Nanobody variants against a bacterial TnsA endonuclease C-terminal domain-containing protein

The starting design was a 118-residue nanobody, modelled with its three CDR loops and part of its framework against a largely helical face of this target. Nothing was measured: all structures and binding effects are computational predictions.

Target sequence: KKKLAEDWDKLKPKFRAAHRYAADKGWKFKIISETRLYDQYWENINFLKKFRRSHIDAVDQQLLLDTLQKLGQSTINQLPAHLFKDKTNVLKGIHQVWALVAKRMIACDLYCPLTAETVIWVNQNDAFVRNI

Starting nanobody: EVQLQASGGGLVQPGGSLRLSCAASGITLSDYHTSWYRQAPGKQREVVATIIPGGPPYYQDSVEGRFTISRDMAKNTVYLQMNSLKPEDTAVYFCNAQDFDDEDENYWGQGTQVTVSS

Predicted complex (target, then binder):
């Protein structure tokens, strides 16, 4: 279904007049672009919800965050591979990195598809959430 | 009772393809980290590919670009499509379903042999 942009929240009589303004190609293109970013953001949030209550080993958490801070940035795949040389433990490491992202201790661009190559960095303060 | 049944192994020439299947009962695979592991003679079992609930797949460097993990939720089955097979891919392949937040939920299928040889 079509989502209304924030500017549309103020338009009570929506129907014919709003539709004519939406037919302006510039305005319609902007709404469509924002809707796709919003859908991607919500898809990523829904994925991350599964990790919000995940257990993270305290030692692993310290190592992951300290290492990421020293590196400046890394990716979902690369950070655990840097720390967990045993291939069987790398999967737990990846799970814990996603859990740290869900807990907002690690940041990434939530408006892009989340992949194994998603760039991550330590969340320095509160919300470094980028709105566009 | 939880059961994972792996199949699709066989003998194939270098450069060939195989598709492994792992059908599950007693659990819903989309709720677990679902993985394929392999073990060659005299070697440790190693992860090949993993698909995370609702998230991106992970591949070992040596198979990236050649192997694809996927799921069919209607059939509660995970697949490993193996292309461009090499002799070093020869191993027994195992499927695994694991919840890293519950140590009691770690399930293994029986192995299926993959042999890549002239």
């Amino acid at each position: 279904k079509k989502k209304l942009a924030e500017d549309w929240d103020k338009l009570k009589p929506k129907f014919r007049a709003a539709h004519r303004y939406a037919a302006d190609k510039g305005w319609k293109f902007k709404i469509i672009s924002e809707t796709r970013l919003y859908d991607q953001y919500w898809e990523n949030i829904n994925f991350l919800k599964k990790f919000r209550r995940s257990h993270i080993d305290a030692v692993d958490q310290q190592l992951l965050l300290d290492t990421l801070q020293k590196l400046g940035q890394s990716t979902i795949n690369q950070l655990p591979a840097h720390l967990f040389k045993d291939k069987t433990n790398v999967l737990k490491g990846i799970h814990q990195v996603w859990a740290l992202v869900a807990k907002r201790m690690i940041a990434c661009d939530l408006y892009c598809p989340l992949t194994a190559e998603t760039v991550i960095w330590v969340n320095q303060n509160d919300a470094f959430v980028r709105n566009i | 009772e939880v059961q994972l049944q792996a199949s699709g192994g066989g003998l194939v020439q270098p450069g060939g393809s195989l598709r492994l299947s792992c059908a599950a009962s007693g659990i819903t695979l989309s709720d677990y980290h679902t993985s394929w592991y392999r073990q060659a003679p005299g070697k440790q079992r190693e992860v090949v590919a993993t698909i995370i609930p609702g998230g991106p797949p992970y591949y070992q460097d040596s198979v990236e670009g050649r192997f694809t993990i996927s799921r069919d939720m209607a059939k509660n089955t995970v697949y490993l499509q193996m292309n461009s097979l090499k002799p070093e891919d020869t191993a027994v392949y195992f499927c695994n379903a694991q919840d890293f937040d519950d140590e009691d939920e770690n399930y293994w299928g029986q192995g299926t042999q993959v042999t890549v040889s002239s």

Numbering is sequential along each chain rather than by an antibody scheme. In CDR1, His33 hydrogen-bonded to target His95. CDR2 and framework Val47 covered a mostly hydrophobic area that included target Phe47, Phe51, Leu91, Ile94 and Trp98. From CDR3, Phe100 lay across target Leu91, Lys92 and His95, and Asp101 reached target Ser54, His55 and His95. Every change below was in the nanobody, and each variant was built from and compared with the best design so far.

1. Phe100Trp/Asp101Ser altered adjacent CDR3 residues. Phe100 had rested against target Leu91, Lys92 and His95, while Asp101 had hydrogen-bonded to target Ser54, His95 and the His55 backbone. Predicted affinity fell sharply, and neither new residue could be placed reliably. The larger indole may have fitted poorly, or serine may have been too short to replace aspartate's bonds.

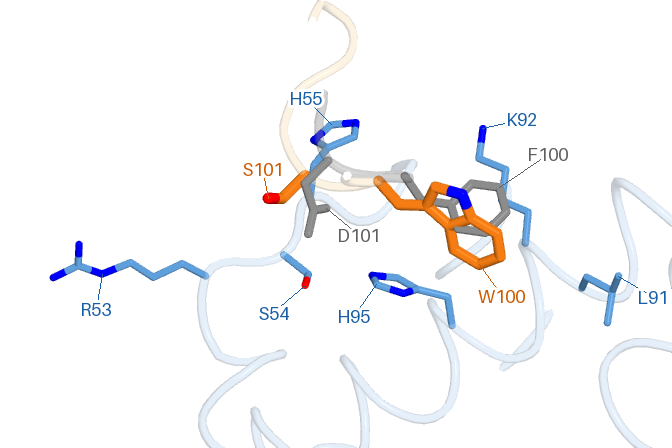
Phe100Trp/Asp101Ser near target Ser54, His55, Leu91, Lys92 and His95, with old side chains gray, new ones orange and target residues blue. Each close-up shows one of several predicted models, with close polar atoms joined by dashes; the discussion ignores those that don't recur across predictions.

2. Glu103Pro replaced a CDR3 residue that had no consistent contact with the target. The variant underperformed in silico and gave no dependable binding geometry. Lost contacts could not explain this, but proline restricts the backbone and may have distorted the loop carrying Phe100 and Asp101.

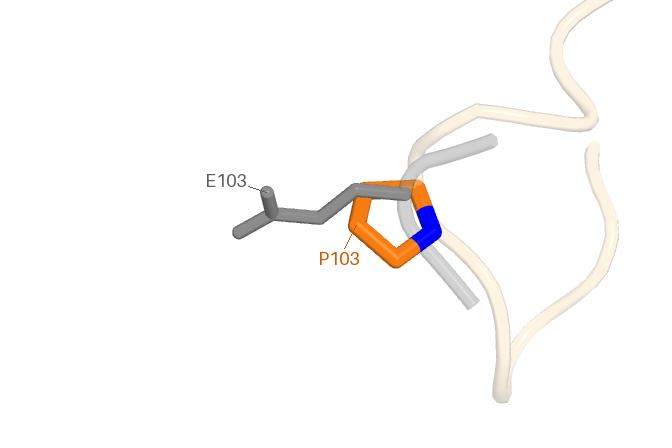
Glu103Pro overlaid on the earlier design's pose, with no target residue close enough to draw.

3. Ser35Arg/Pro53Tyr enlarged a CDR1 residue that had grazed target Leu91 and a CDR2 residue that had brushed target Phe47 and Lys50. The pair was computed to be strongly unfavorable, leaving the pose uncertain. Either bulky side chain may have lacked room, and removing proline could also have loosened CDR2.

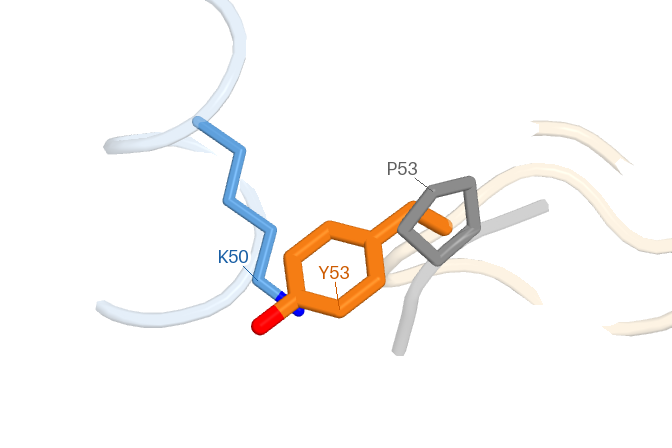
Pro53Tyr near target Lys50, overlaid on the earlier design's pose.

4. Thr34Val/Pro56Ile/Phe100Tyr touched all three CDRs. Thr34 had made no steady target contact, Pro56 had lain against target Trp98 and Thr115, and Phe100 against target Leu91, Lys92 and His95. Predicted affinity rose, and all three changes were carried forward. Ile56 kept proline's partners and added target Phe47 and Leu114, Tyr100 matched the old ring's contacts, and Val34 stayed off the target. Nanobody Tyr58 exchanged target Asn77, Val90 and Leu91 for Ile76, Ala116 and a hydrogen bond to Trp98. Better filling of the hydrophobic patch by isoleucine was a plausible cause, although no change was tested alone.

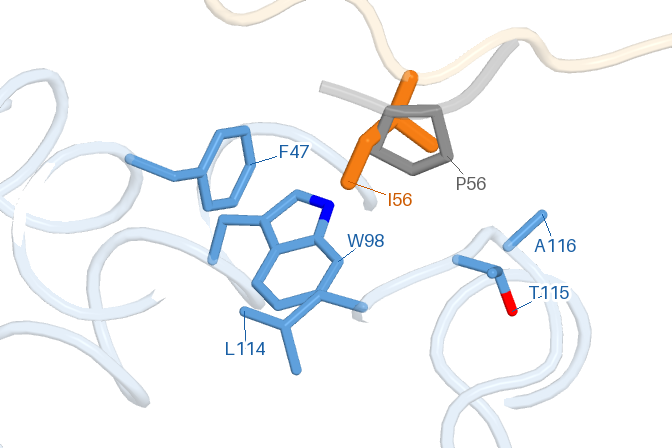
Pro56Ile among target Phe47, Trp98, Leu114, Thr115 and Ala116.

5. Ile56Val/Tyr58Val shortened two CDR2 side chains. Ile56 had touched target Phe47, Trp98, Leu114 and Thr115, and Tyr58 had met target Ile76, Ile94 and Ala116 while hydrogen-bonding to Trp98. This variant underperformed badly in silico. Val56 reached only target Thr115 and Ala116, and Val58 only target Leu91 and Ile94. Both had lost Trp98, suggesting that hydrophobic character was insufficient without reach.

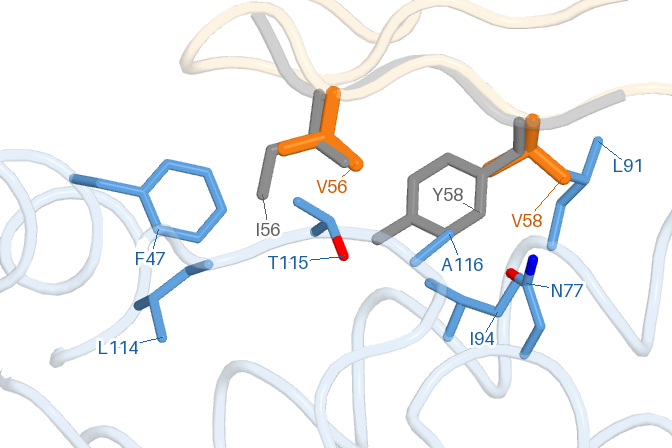
Ile56Val/Tyr58Val beside target Phe47, Leu91, Ile94, Leu114, Thr115 and Ala116.

6. Pro53Ile/Gly54Pro reworked part of CDR2 where both residues had lightly touched target Phe47 and Lys50, and Pro53 also Phe51. The result was a large fall in predicted affinity, with no trustworthy pose. Glycine allows backbone angles that proline cannot adopt, so the loop may have lost its shape.

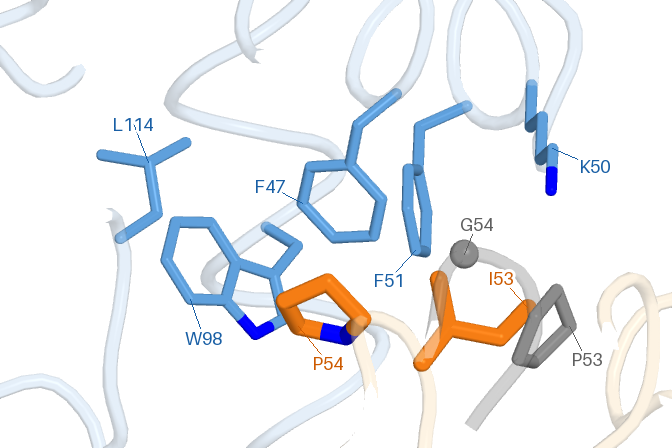
Pro53Ile/Gly54Pro near target Phe47, Lys50, Phe51, Trp98 and Leu114.

7. His33Ser removed the CDR1 imidazole that had leaned on and hydrogen-bonded to target His95. Predicted affinity was essentially unchanged, and the change was not kept. Ser33 made no steady target contact, which suggested that histidine had contributed little overall, perhaps because its bond only offset the cost of shedding water.

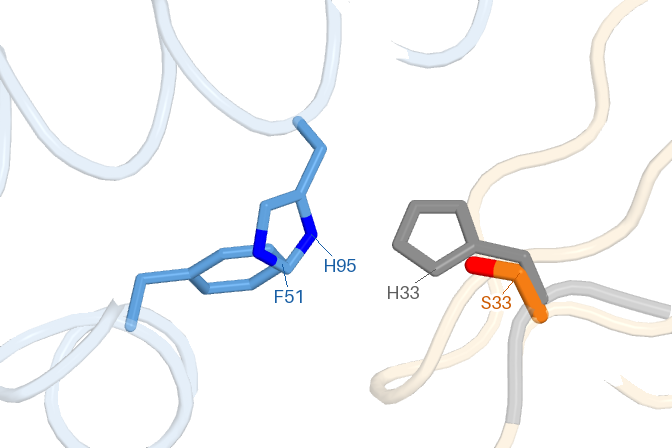
His33Ser next to target Phe51 and His95.

8. His33Phe exchanged the same partner of target His95 for a nonpolar ring. It outperformed the best design so far in silico and was carried forward. Phe33 gave up the hydrogen bond but stayed against target His95 and also reached target Phe51. Given the neutral serine result, aromatic packing appeared to be worth more here than the polar bond.

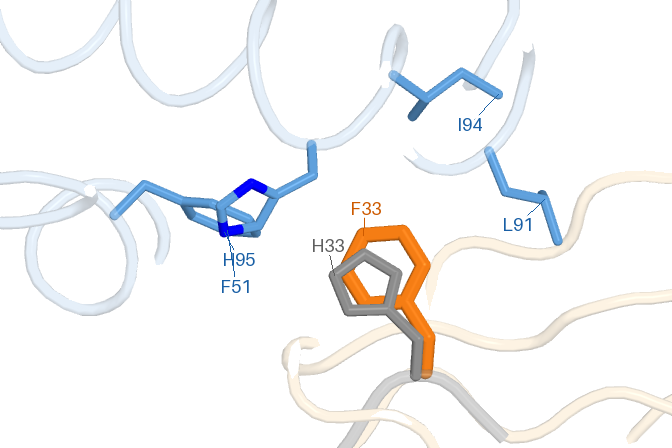
His33Phe among target Phe51, Leu91, Ile94 and His95.

9. Phe33Tyr/Ile56Met/Asn106Asp came next. Phe33 had bridged target Phe51 and His95, Ile56 had covered target Phe47, Trp98, Leu114 and Thr115, and Asn106 in CDR3 had no regular partner. The combination was computed to be highly unfavorable. Tyr33 hydrogen-bonded to target His95 but lost Phe51, Met56 gained target Ala116 but lost Phe47, and Asp106 stayed clear. A like-charge approach between nanobody Glu64 and target Glu117 also disappeared. Losing the two target phenylalanines may have outweighed these gains.

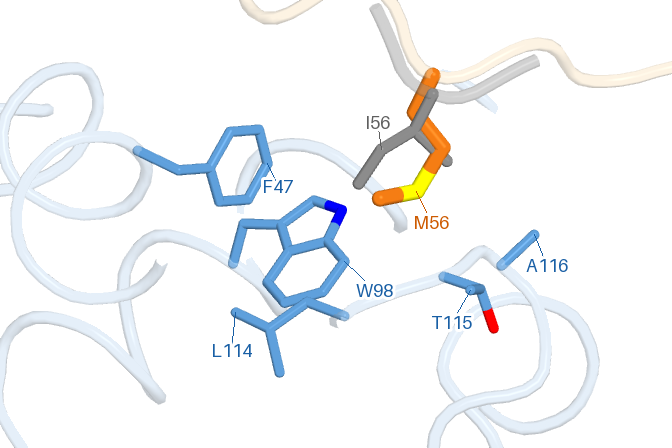
Ile56Met beside target Phe47, Trp98, Leu114, Thr115 and Ala116.

10. Phe33Val/Ile56Val trimmed the ring against target Phe51 and His95 and the side chain against target Phe47, Trp98, Leu114 and Thr115. Predicted affinity dropped steeply, and the complex could not be modelled with confidence. As in variant 5, smaller hydrophobic residues probably left surface uncovered, though valine at 56 was never tried alone.

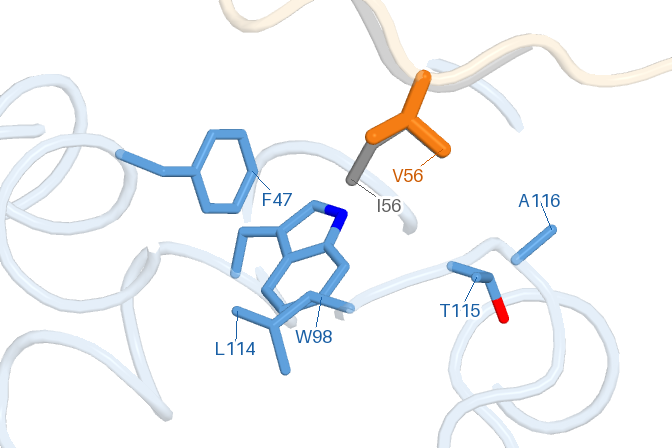
Ile56Val overlaid on the earlier design's pose, near target Phe47, Trp98, Leu114, Thr115 and Ala116.

11. Thr50Met/Tyr58Glu/Asp101Gly changed three contact residues. Thr50 in CDR2 had touched target Leu91, Tyr58 had engaged target Ile76, Ile94, Trp98 and Ala116, and Asp101 had bonded to target Ser54, His55 and His95. In silico the variant underperformed by a wide margin, without a reliable pose. A carboxylate in hydrophobic surroundings, the loss of aspartate's bonds or crowding by methionine could each have contributed.

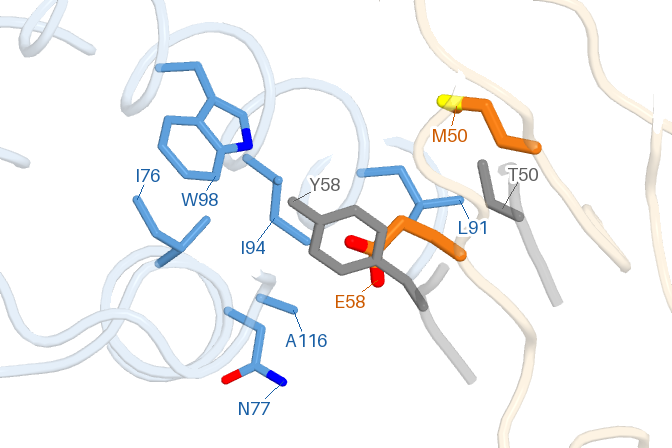
Thr50Met/Tyr58Glu near target Ile76, Asn77, Leu91, Ile94, Trp98 and Ala116.

12. Ser35Met lengthened the small CDR1 residue that had just reached target Leu91. This single change was computed to be very unfavorable, and no clear pose emerged. Together with the arginine in variant 3, it suggested little room for a long side chain, even one chemically suited to leucine.

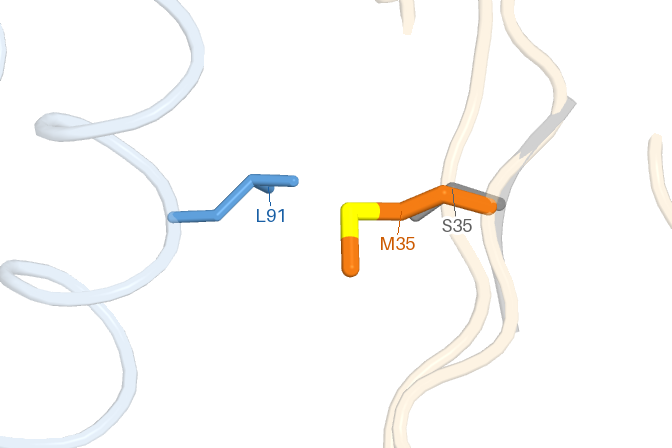
Ser35Met near target Leu91, overlaid on the earlier design's pose.

13. Phe33Leu/Thr50Asn/Pro57Phe replaced the ring against target Phe51 and His95, the threonine against target Leu91, and a CDR2 proline that had skimmed target Ala116. Predicted affinity fell heavily, and the new residues' positions were unresolved. Possible causes included lost aromatic packing, a polar amide beside leucine, and a less rigid loop between Ile56 and Tyr58.

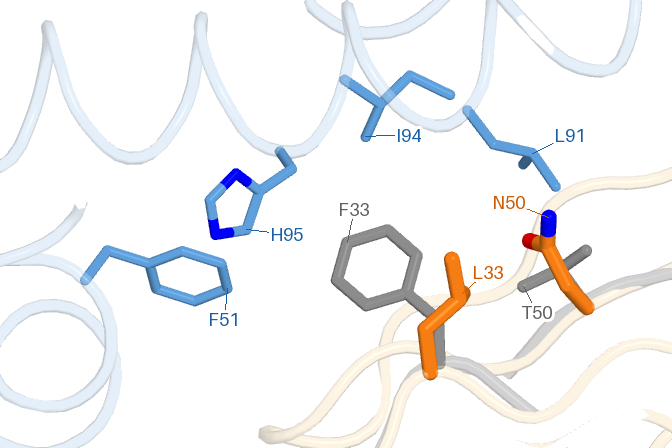
Phe33Leu/Thr50Asn overlaid on the earlier design's pose, near target Phe51, Leu91, Ile94 and His95.

14. Phe33Ser/Pro57Val/Asp101Glu altered the contact with target Phe51 and His95, the light touch on target Ala116, and the bonds to target Ser54, His55 and His95, respectively. The computed effect was strongly unfavorable. Ser33 hydrogen-bonded to target His95 but missed Phe51, Val57 still grazed target Ala116, and Glu101 lay against target Arg53 without aspartate's bonds. Nanobody Tyr100 lost target Leu91. New contacts elsewhere, including a salt bridge from nanobody Asp31 to target Lys50, did not compensate. Glutamate may have been too long for the polar site, and losing the Phe33 ring probably added to the cost.

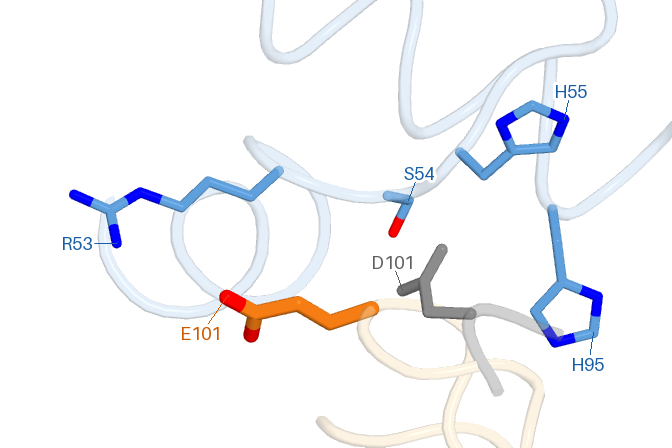
Asp101Glu near target Arg53, Ser54, His55 and His95.

15. Gln98Ile/Tyr100Phe changed a CDR3 glutamine with no steady target contact and restored the original ring where tyrosine had lain across target Leu91, Lys92 and His95. The variant outperformed in silico and became the best design so far. Phe100 kept the same partners and nanobody Ile98 stayed off the target, so the contacts did not explain the gain. Isoleucine may have steadied the loop, or the hydroxyl may have been a liability.

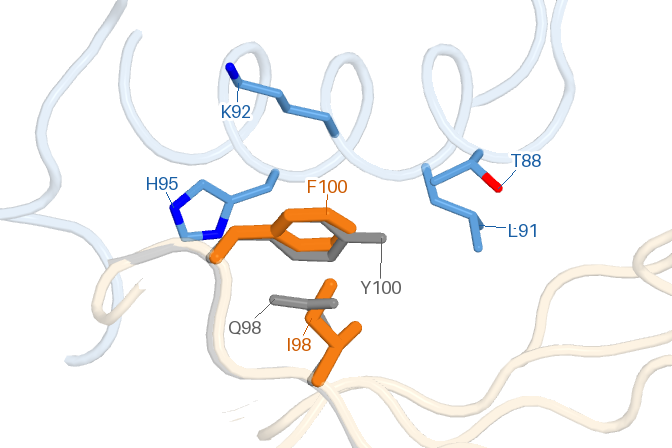
Gln98Ile/Tyr100Phe near target Thr88, Leu91, Lys92 and His95.

16. Thr50Ser/Asp101Asn removed a methyl group from the residue against target Leu91 and the charge from the residue bonded to target Ser54 and His95. Predicted affinity fell. Ser50 now only grazed target Leu91, while Asn101 retained both hydrogen bonds and added one to the target His55 backbone. Thinner packing or the missing negative charge could have been responsible.

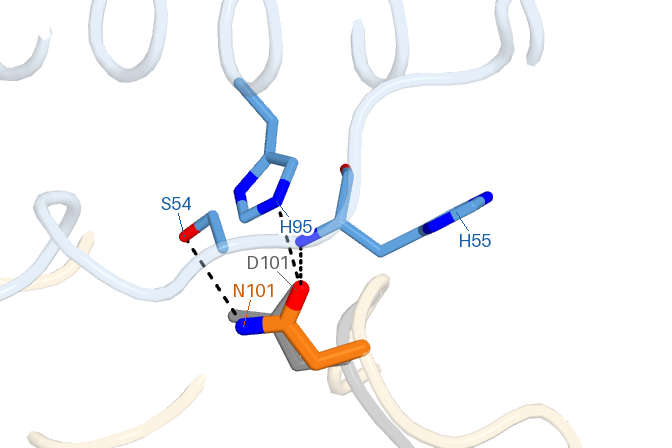
Asp101Asn beside target Ser54, His55 and His95.

17. Gly54Leu added a side chain where CDR2 had lightly met target Phe47 and Lys50. The change was computed to be unfavorable. Leu54 nevertheless contacted target Glu43, Phe47 and Leu114, nanobody Pro53 settled against target Phe47 and Lys50, and nanobody Asp31 formed a salt bridge to that lysine, although Tyr58 lost target Asn77. The added contacts did not account for the outcome, which may have reflected backbone strain on losing glycine.

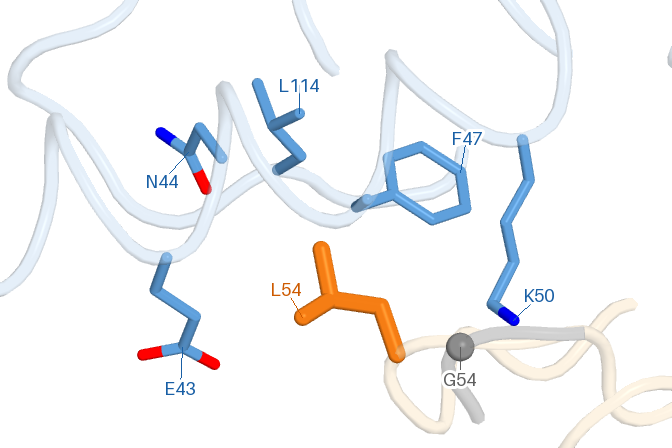
Gly54Leu among target Glu43, Asn44, Phe47, Lys50 and Leu114.

18. Gly54Tyr/Phe100Asp put a ring at the glycine near target Phe47 and Lys50, and a carboxylate in place of the ring on target Leu91, Lys92 and His95. Predicted affinity fell a long way, and no convincing pose was found. Aspartate probably could not replace the nonpolar packing despite the nearby lysine, and CDR2 may again have needed its glycine.

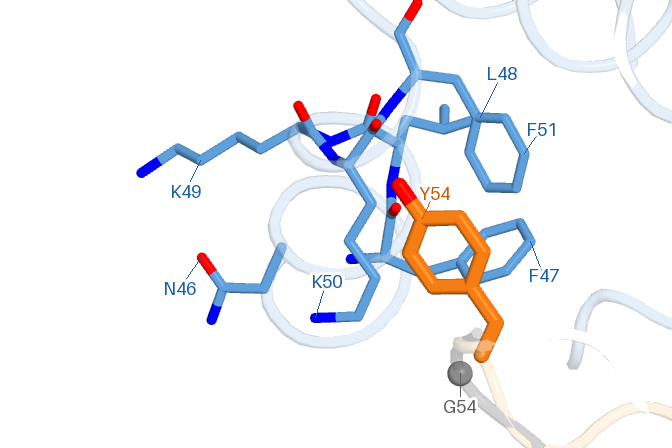
Gly54Tyr overlaid on the earlier design's pose, near target Asn46, Phe47, Lys50 and Phe51.

The best design overall was variant 15, which differed from the start by His33Phe/Thr34Val/Pro56Ile/Gln98Ile. It far outperformed the starting nanobody in silico, and its interface was predicted with confidence.

Final nanobody: EVQLQASGGGLVQPGGSLRLSCAASGITLSDYFVSWYRQAPGKQREVVATIIPGGIPYYQDSVEGRFTISRDMAKNTVYLQMNSLKPEDTAVYFCNAIDFDDEDENYWGQGTQVTVSS

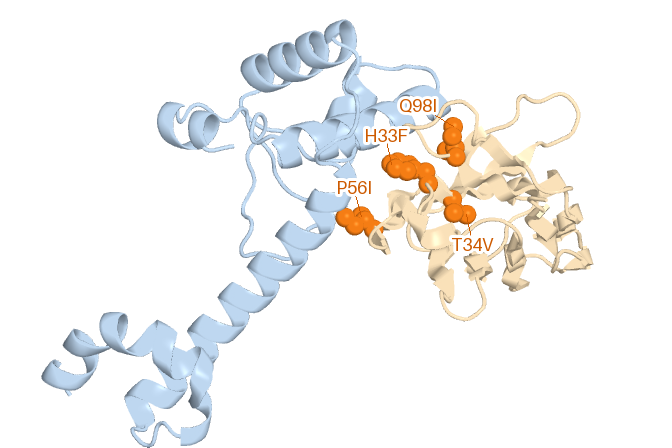
The final complex, with the target pale blue, the nanobody pale orange and side chains that differ from the start as orange spheres.

For this target, the predictions favored broad hydrophobic coverage with a few well-placed hydrogen bonds. On the nanobody, that meant phenylalanine at 33 spanning target Phe51 and His95, isoleucine at 56 reaching from target Phe47 and Trp98 to the Leu114 loop, and tyrosine at 58 covering target Ile76 and Ile94 while bonding to Trp98. They also favored an aromatic ring at 100 over target Leu91, Lys92 and His95, and a short carboxylate at 101 for target Ser54 and His95. Nanobody Thr50 and Ile52 supplied further packing against target Leu91 and Phe47, and framework Tyr37 hydrogen-bonded to target Thr88. Only at position 33 was a gain traced to a single change.

The predictions disfavored long side chains at nanobody position 35, replacement of Gly54 and proline at 103. Variants that shrank Ile56 or Tyr58, placed an acid at 58 or 100, or replaced Pro53, Pro57 or Asp101 also fared worse, always alongside other changes. Extra hydrogen bonds or salt bridges did not rescue predicted affinity when hydrophobic packing or, apparently, loop shape was compromised.